Interviewer: What chemical problem does this site pose?

Designer: The target, a diguanylate cyclase from Thiodiazotropha, presents a largely helical surface where hydrophobic side chains and exposed glycine backbone lie among charged residues. Our nanobody has to cover the greasy parts while accommodating the polar groups around them. All structures and binding effects here are computed, not measured.

Interviewer: The target sequence is: MEQAIHQANRTNTAFTLIIMDVDHFKKINDELGHEIGDQVLMQLGIFLKGFLRSSDKIFRIGGEEFLILLYNTDEASSIDIAEEIRKGIEDLSLIPDRTVTVSIGVAGLSSVRDWKQWMNVCDKSLYEAKNLGRNRVVACEG

The starting nanobody is: QVQLVETGGGLVQPGGSLRLSCTASGFSSDTRYATWYRQAPGKQRELVAVIFFKNGSTNYTDSVRGRFTISRDNTKNMVYLQMNSLKPEDTAVYYCNVSLAKSWGQGTQVTVSS

A model of the two together, with the target as the first chain:
Amino acid sequence: MEQAIHQANRTNTAFTLIIMDVDHFKKINDELGHEIGDQVLMQLGIFLKGFLRSSDKIFRIGGEEFLILLYNTDEASSIDIAEEIRKGIEDLSLIPDRTVTVSIGVAGLSSVRDWKQWMNVCDKSLYEAKNLGRNRVVACEG
Amino acid sequence: QVQLVETGGGLVQPGGSLRLSCTASGFSSDTRYATWYRQAPGKQRELVAVIFFKNGSTNYTDSVRGRFTISRDNTKNMVYLQMNSLKPEDTAVYYCNVSLAKSWGQGTQVTVSS
């Protein structure tokens, strides 16, 4: 992550951070078991890696959160990409007869100075997405 | 409604090949990707492969990577799964699906047995 900030400073390259969280994941585990919850996360990883370019990075953080770094992508384009991800996941059949959704926070690098601030801004956007009713993308101007 | 018909399954020996086809009627401009899933007896259905229509990118579950190839014929609303170097563990009913589809086809049985 700090490597992206260093690269942006050297080259004026746009970077955007996305944090994605599976909505109601504890409920999935509680009702259907951790094996099914783990399969949901694995299948989301397959979908996301197929969606993203090889230059983009995806990391799983915590139990149900994914961190995505979009290289050379400004915040406006990243909001469109995040919305495509959100819609695509909503259409997946990860659990029979149940729709799985995600909440997404987006933060462009140009409004932050370091990795910790970048994460905090993006995390705040994710928190707001959940508070507004989940299954949505929120971008925060850093 | 999108209607899905899977074909191409069958009985094959280990190491053999099969090509599955998915015919989908009623594709719309909003359809964004196609998928193949499989379900072995007593197991949960699992995602096997995905192809994105916008840029043609693909991904696979690890157990089939390098052996299976998903592809699409844009002109015929057809999606394919080329399955090479088949293993007994690949035995399952295979289903295709597309974004926005609300129902499943009947699937096609693949059996890999000596």
């Amino acid at each position: 992550m700090e490597q992206a900030i260093h690269q942006a400073n050297r080259t004026n390259t746009a970077f955007t951070l996305i944090i994605m969280d599976v909505d109601h994941f504890k409920k999935i585990n509680d009702e259907l078991g951790h094996e099914i919850g783990d399969q949901v996360l694995m299948q989301l990883g397959i979908f996301l890696k197929g969606f993203l370019r090889s230059s983009d990075k995806i990391f799983r953080i915590g139990g149900e959160e994914f961190l995505i770094l979009l290289y050379n992508t400004d915040e406006a384009s990243s909001i469109d990409i995040a919305e495509e991800i959100r819609k695509g996941i909503e259409d997946l059949s990860l659990i029979p007869d149940r729709t799985v959704t995600v909440s997404i926070g987006v933060a462009g690098l140009s409004s932050v100075r370091d990795w910790k601030q970048w994460m905090n801004v993006c995390d705040k956007s994710l928190y707001e997405a959940k508070n507004l009713g989940r299954n949505r993308v929120v971008a925060c101007e850093g | 409604q999108v209607q899905l018909v899977e074909t191409g399954g069958g009985l094959v020996q280990p190491g053999g090949s099969l090509r599955l086809s998915c015919t989908a009627s009623g594709f719309s401009s909003d359809t964004r990707y196609a998928t193949w899933y499989r379900q072995a007896p007593g197991k949960q259905r699992e995602l096997v492969a995905v192809i994105f229509f916008k840029n043609g990118s693909t991904n696979y579950t690890d157990s089939v990577r390098g052996r299976f190839t998903i592809s699409r014929d844009n002109t015929k609303n057809m999606v394919y799964l080329q399955m090479n170097s088949l293993k007994p563990e690949d035995t399952a009913v295979y289903y295709c699906n597309v974004s926005l589809a609300k129902s499943w086809g009947q699937g096609t049985q693949v059996t890999v047995s000596s």

Numbering runs sequentially along each chain, with no antibody scheme. How do the two meet?

Designer: In CDR1, binder Y33 lies against target F47, G88 and L92, while binder R32 forms salt bridges with target E84 and D91. In CDR2, binder F52 covers target F47, G50 and F51, and binder S57 and N59 hydrogen-bond to that helix's backbone. Framework residues reach target Q43, I46 and S93.

Interviewer: What verdict would you give F52Y with N59H, both in CDR2?

Designer: Very unfavourable; predicted binding falls far below the starting design. No reliable pose emerges, so the new contacts are unknown. A hydroxyl may suit the hydrophobic patch poorly, or histidine may disrupt the bond from binder N59 to target I46's backbone.

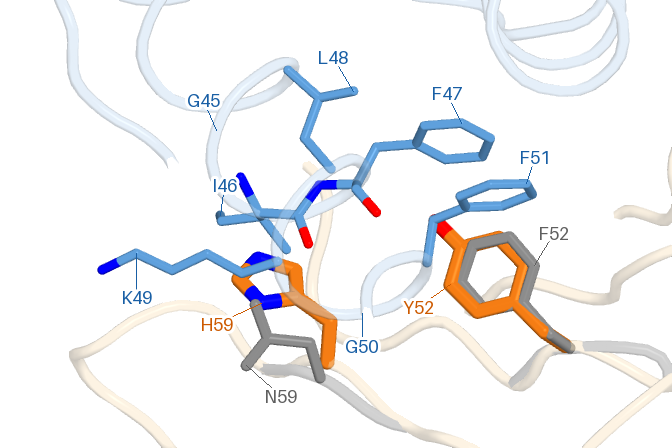
F52Y and N59H laid onto the earlier pose near target I46, F47, G50 and F51, with old side chains gray, new ones orange and target residues blue. In every panel, a dashed line is a polar contact in that particular model; some don't hold up in repeat predictions, and the text doesn't count them.

Interviewer: Does Y33F with N97D gain or lose affinity?

Designer: It gains a great deal of predicted affinity and becomes the best design so far. Binder F33 gives up tyrosine's hydrogen bonds to the backbone of target G88 and L92, but keeps the ring contacts and adds target D91. In CDR3, binder D97 bonds to target S93, where asparagine had no steady contact. Binder K102 also bonds to target E90's backbone, while binder R32 loses its salt bridge to E84. Neither edit can claim the gain alone.

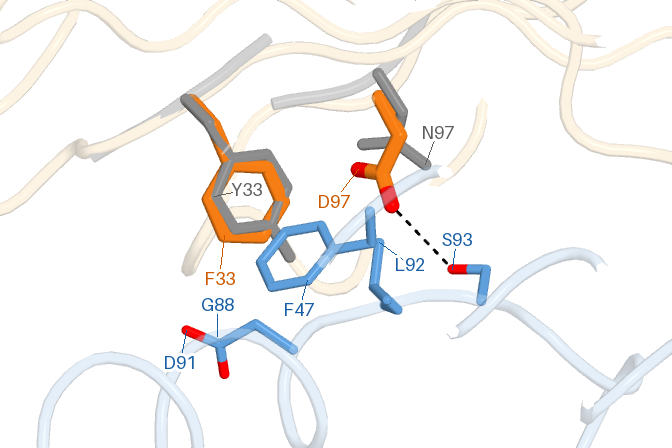
Y33F and N97D with target F47, G88, D91, L92 and S93.

Interviewer: What consequence does N55R have?

Designer: Predicted binding becomes stronger, and the edit is carried forward. Asparagine at this CDR2 position had no steady contact. Arginine hydrogen-bonds to the backbone of target G50, F51 and L52 and lies against target R53. Its length probably helps it reach carbonyls exposed at the helix's end.

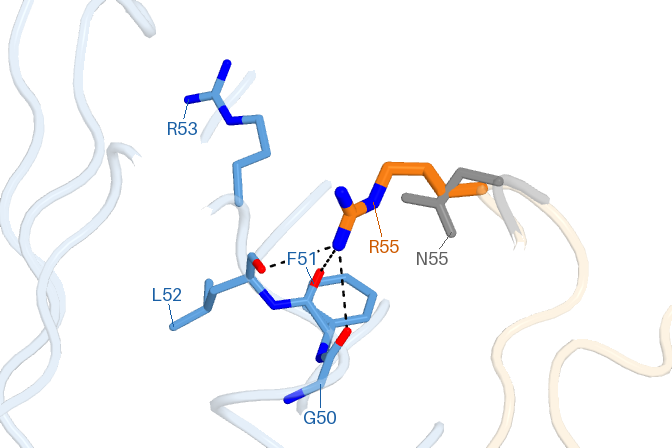
N55R with target G50, F51, L52 and R53.

Interviewer: Is the design with S57G, D97Q and L100K a stronger binder?

Designer: Yes, it is predicted to be stronger, and all three edits stay. Binder G57 now bonds to target G50 backbone to backbone, perhaps because glycine allows a close approach. Binder Q97 only grazes target S93, and binder K100 in CDR3, like the leucine before it, hardly reaches target D91. Binder R55 trades its bonds to target F51 and L52 for packing against F51 and I81, despite the nearby positive charge of target R53. The credit cannot be divided.

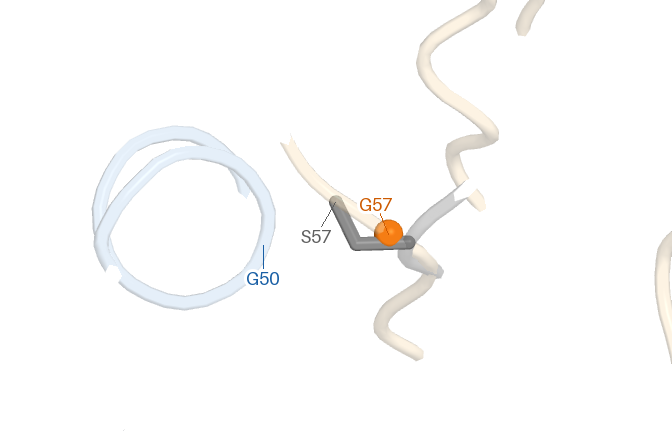
S57G with target G50.

Interviewer: With F33V, G56T and S99I, would you call the result stronger or weaker?

Designer: Much weaker, by prediction. Binder V33 retains only target L92, losing F47, G88 and D91. Binder T56 in CDR2 skims target G50, binder I99 in CDR3 loosens serine's contact with target D91, and binder G57 loses its backbone bond. Losing the broad ring at 33 is a plausible cause, though not isolated.

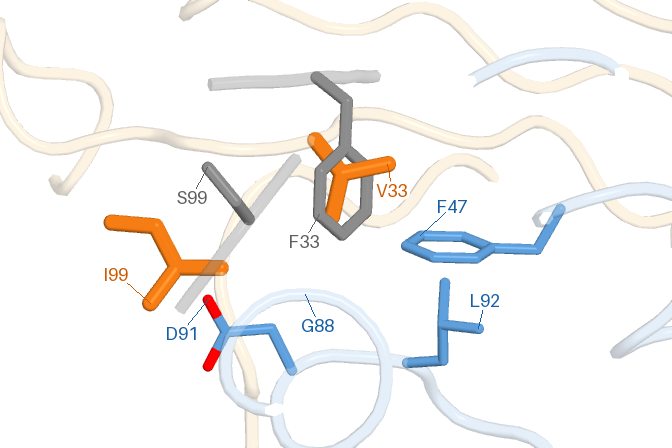
F33V and S99I with target F47, G88, D91 and L92.

Interviewer: Is it true that F52L would leave binding unaffected?

Designer: No, predicted binding drops. Leucine still touches target F47, G50 and F51, but the bond between binder G57 and target G50 disappears, as does binder Y37's packing against target S93. I infer that a flat ring seats this region better than a branched chain.

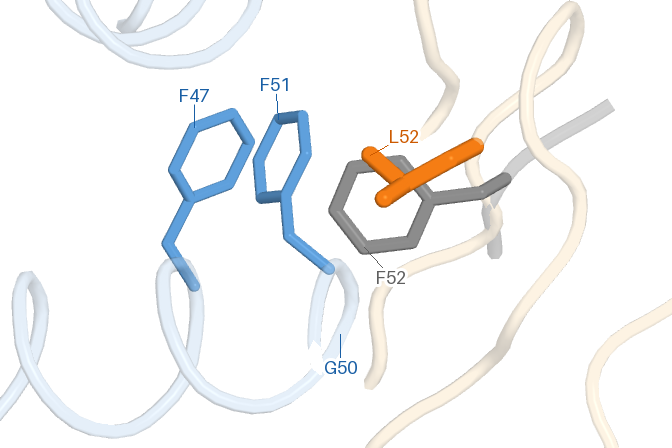
F52L with target F47, G50 and F51.

Interviewer: How would you judge T35H, in CDR1?

Designer: Very unfavourable; predicted binding goes down sharply. Threonine only brushed target L92, whereas histidine presses against it, and binder N59 adds contact with target K49. Those contacts don't explain the loss, though a bulky polar ring may fit poorly beside leucine.

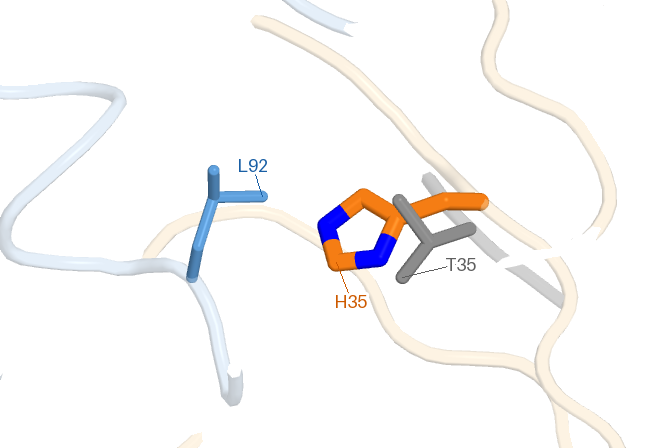
T35H with target L92.

Interviewer: Does F52V with G56M gain or lose affinity against the best design so far?

Designer: It loses predicted affinity. Binder V52 keeps target G50 and F51 but no longer reaches F47, which binder V50 now touches. Binder M56 finds no steady partner, and binder G57's backbone bond goes. Valine may be too short, although methionine could share the blame.

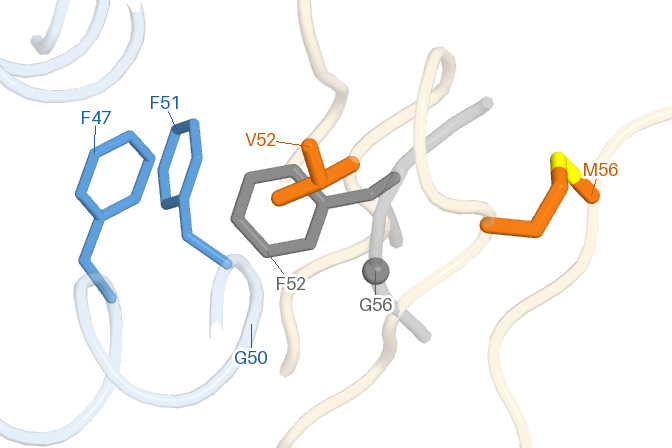
F52V and G56M with target F47, G50 and F51.

Interviewer: What do R55N and K100L together do to binding?

Designer: Predicted binding becomes weaker. Binder R55 lay along target F51, R53 and I81 and formed a salt bridge with target D56; asparagine merely grazes F51. Binder G57 also loses its backbone bond. Position 100 hardly meets target D91 either way, so arginine's loss is the likelier cause, consistent with the earlier gain from N55R alone.

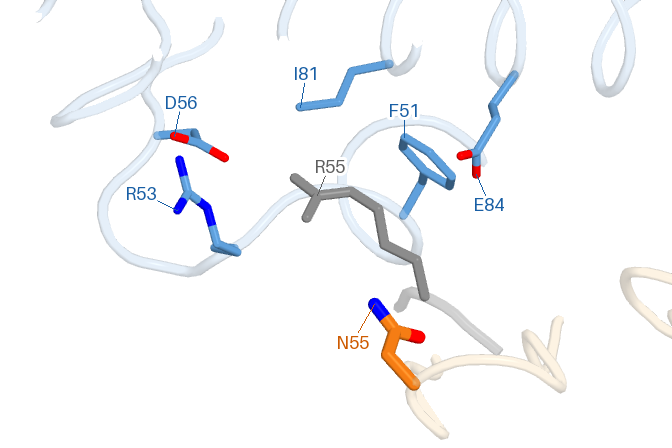
R55N with target F51, R53, D56 and I81.

Interviewer: Does F33Y make a stronger binder?

Designer: No, it is predicted to bind about as well, so phenylalanine stays. Tyrosine regains the backbone bonds to target G88 and L92 but loses contact with D91. The ring seems to matter more than the hydroxyl. That hints that N97D contributed to the earlier large gain, although the surrounding sequence now differs.

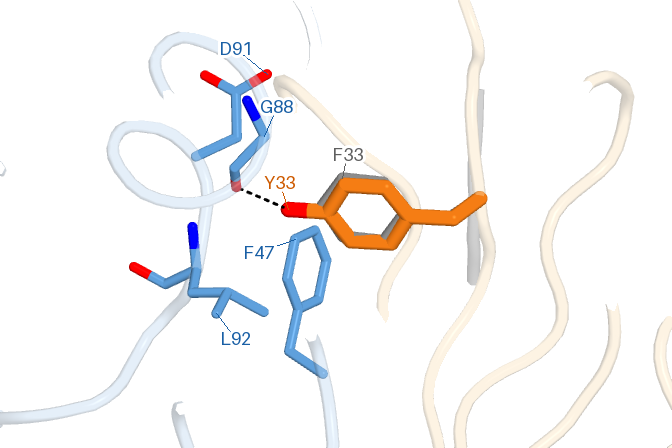
F33Y with target F47, G88, D91 and L92.

Interviewer: Would F33Y with F52I be stronger or weaker?

Designer: Weaker, in the prediction. Binder Y33 keeps the ring contacts and bonds to the backbone of target G88, D91 and L92. Binder I52 still meets target F47, G50 and F51, but binder R55 slips off F51. Since F33Y alone is neutral, isoleucine is the likely cost.

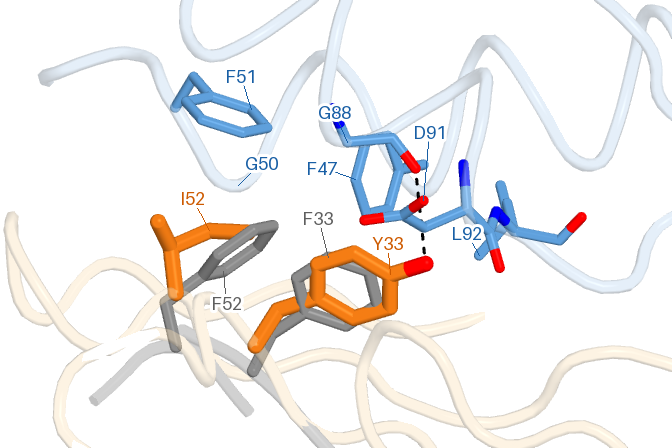
F33Y and F52I with target F47, G50, F51, G88, D91 and L92.

Interviewer: Would N59E leave binding unaffected?

Designer: Yes, predicted binding is essentially unaffected, and asparagine stays. Glutamate loses the hydrogen bond to target I46's backbone but lies along target I46, K49 and G50, with no salt bridge to the lysine. The wider contact may offset the lost bond.

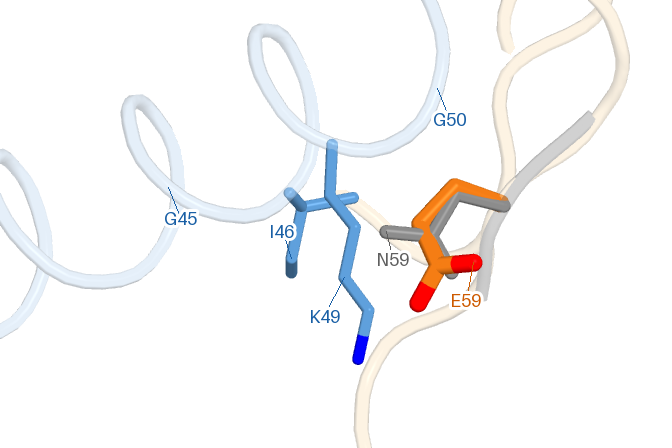
N59E with target I46, K49 and G50.

Interviewer: What is your verdict on R32K with F33Y?

Designer: Neutral; predicted binding is flat, so neither is kept. Binder R32 by now only brushes target K87, and lysine has no steady contact. Binder Y33 preserves most ring contacts and bonds to target G88's backbone. Position 32 apparently contributes little here.

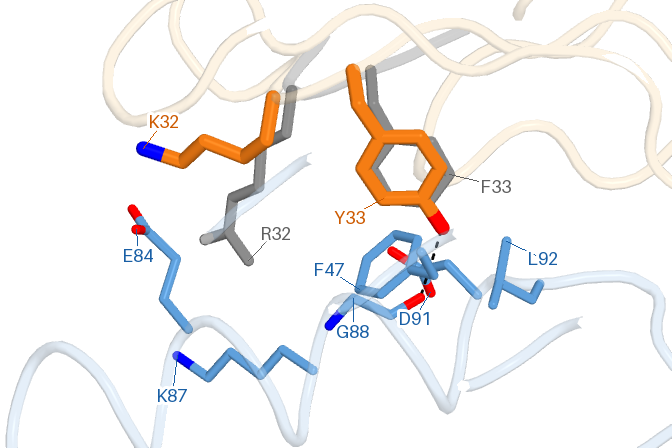
F33Y and R32K with target F47, E84, K87, G88 and L92.

Interviewer: Does R32K with G57N gain or lose affinity?

Designer: Neither; predicted affinity is conserved, and the best design so far stands. Binder K32 again has no partner, while binder N57 still hydrogen-bonds to target G50's backbone. Binder R55 exchanges packing against target F51 and I81 for a bond to F51's backbone. Glycine thus appears dispensable at 57.

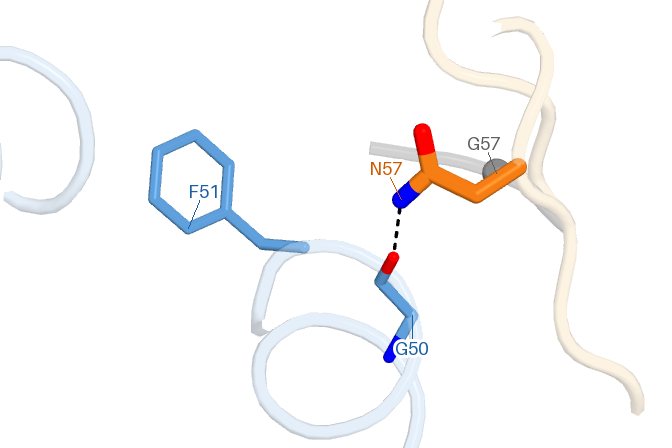
G57N with target G50 and F51.

Interviewer: What follows from F52W with S99T?

Designer: Predicted binding becomes weaker. Binder W52 touches only target F51, giving up F47 and G50, while binder T99 keeps serine's contact with target D91. Binder R32 regains its salt bridge to target E84 without rescuing the design. Tryptophan is probably too large to sit where phenylalanine does.

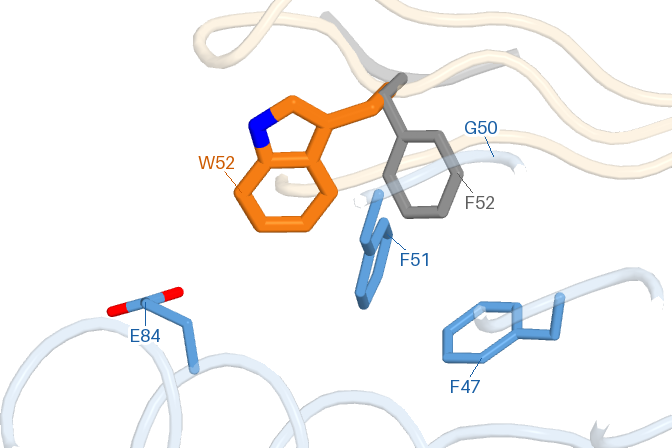
F52W with target F47, G50 and F51.

Interviewer: Is the design with F52L, G56A and N59T a stronger binder?

Designer: No, it is predicted to be weaker. Binder L52 loses target F47, binder A56 has no steady contact, and binder G57's backbone bond disappears. Binder T59 preserves the bond to target I46 and adds contact with G50. F52L loses on its own, so it could account for this result.

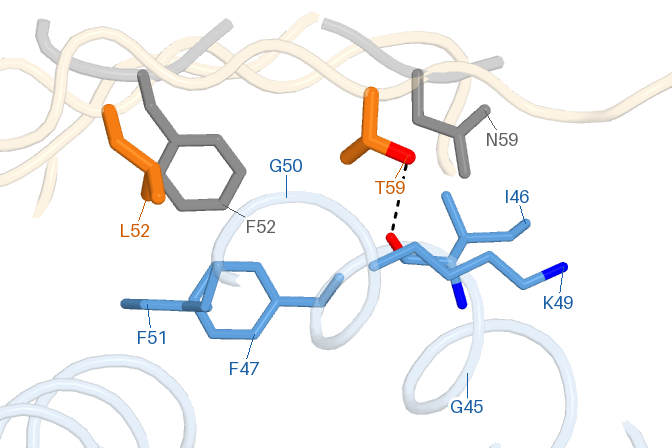
N59T and F52L with target I46, F47, G50 and F51.

Interviewer: Would F33I, F52Q and R55Y together be stronger or weaker?

Designer: Far weaker, by prediction. Binder I33 retains only target F47, and binder Q52 only target F51. Binder Y55 skims target F51 and I81 and cannot form arginine's salt bridge. Contact shrinks at every edited position, so no single edit can be blamed.

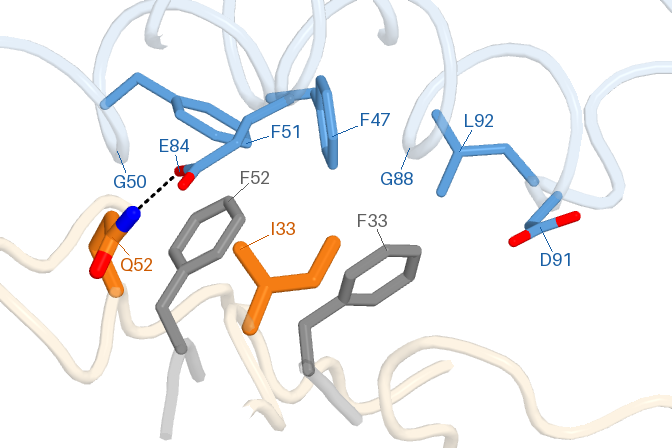
F33I and F52Q with target F47, G50, F51, G88 and L92.

Interviewer: Which design is best overall?

Designer: The one carrying Y33F, N55R, S57G, N97Q and L100K relative to the start. It is predicted to bind far better, with a confidently modelled interface. Its sequence is: QVQLVETGGGLVQPGGSLRLSCTASGFSSDTRFATWYRQAPGKQRELVAVIFFKRGGTNYTDSVRGRFTISRDNTKNMVYLQMNSLKPEDTAVYYCQVSKAKSWGQGTQVTVSS

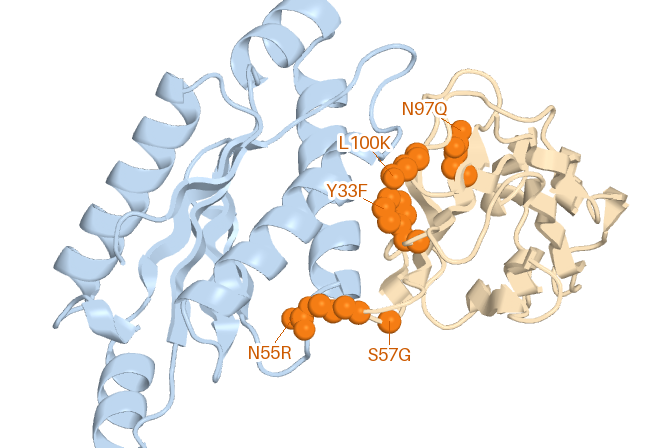
The final complex, with the target pale blue, the binder pale orange and side chains that differ from the start as orange spheres.

Interviewer: So what does this target want from a binder?

Designer: The predictions favour two aromatic rings flanking target F47. Binder position 33 takes phenylalanine or tyrosine, lying across target G88 and L92. Binder position 52 favours phenylalanine over target G50 and F51; every design replacing it fares worse, though only leucine appears alone. Arginine at binder 55 supplies length and positive charge, reaching target F51, I81 and D56.

Binder 57 bonds to target G50's backbone with either glycine or asparagine, binder 59 accepts asparagine or glutamate, and binder 32 tolerates lysine. Framework Y37, Q44, L47 and W104 complete the interface against target I36, Q43, I46 and S93.

The predictions argue against histidine at binder 35 and, less certainly because other edits accompany them, against aliphatic residues at 33 or anything larger than glycine at 56. Extra hydrogen bonds or salt bridges do not reliably improve predicted binding, while keeping both rings well seated appears to matter more.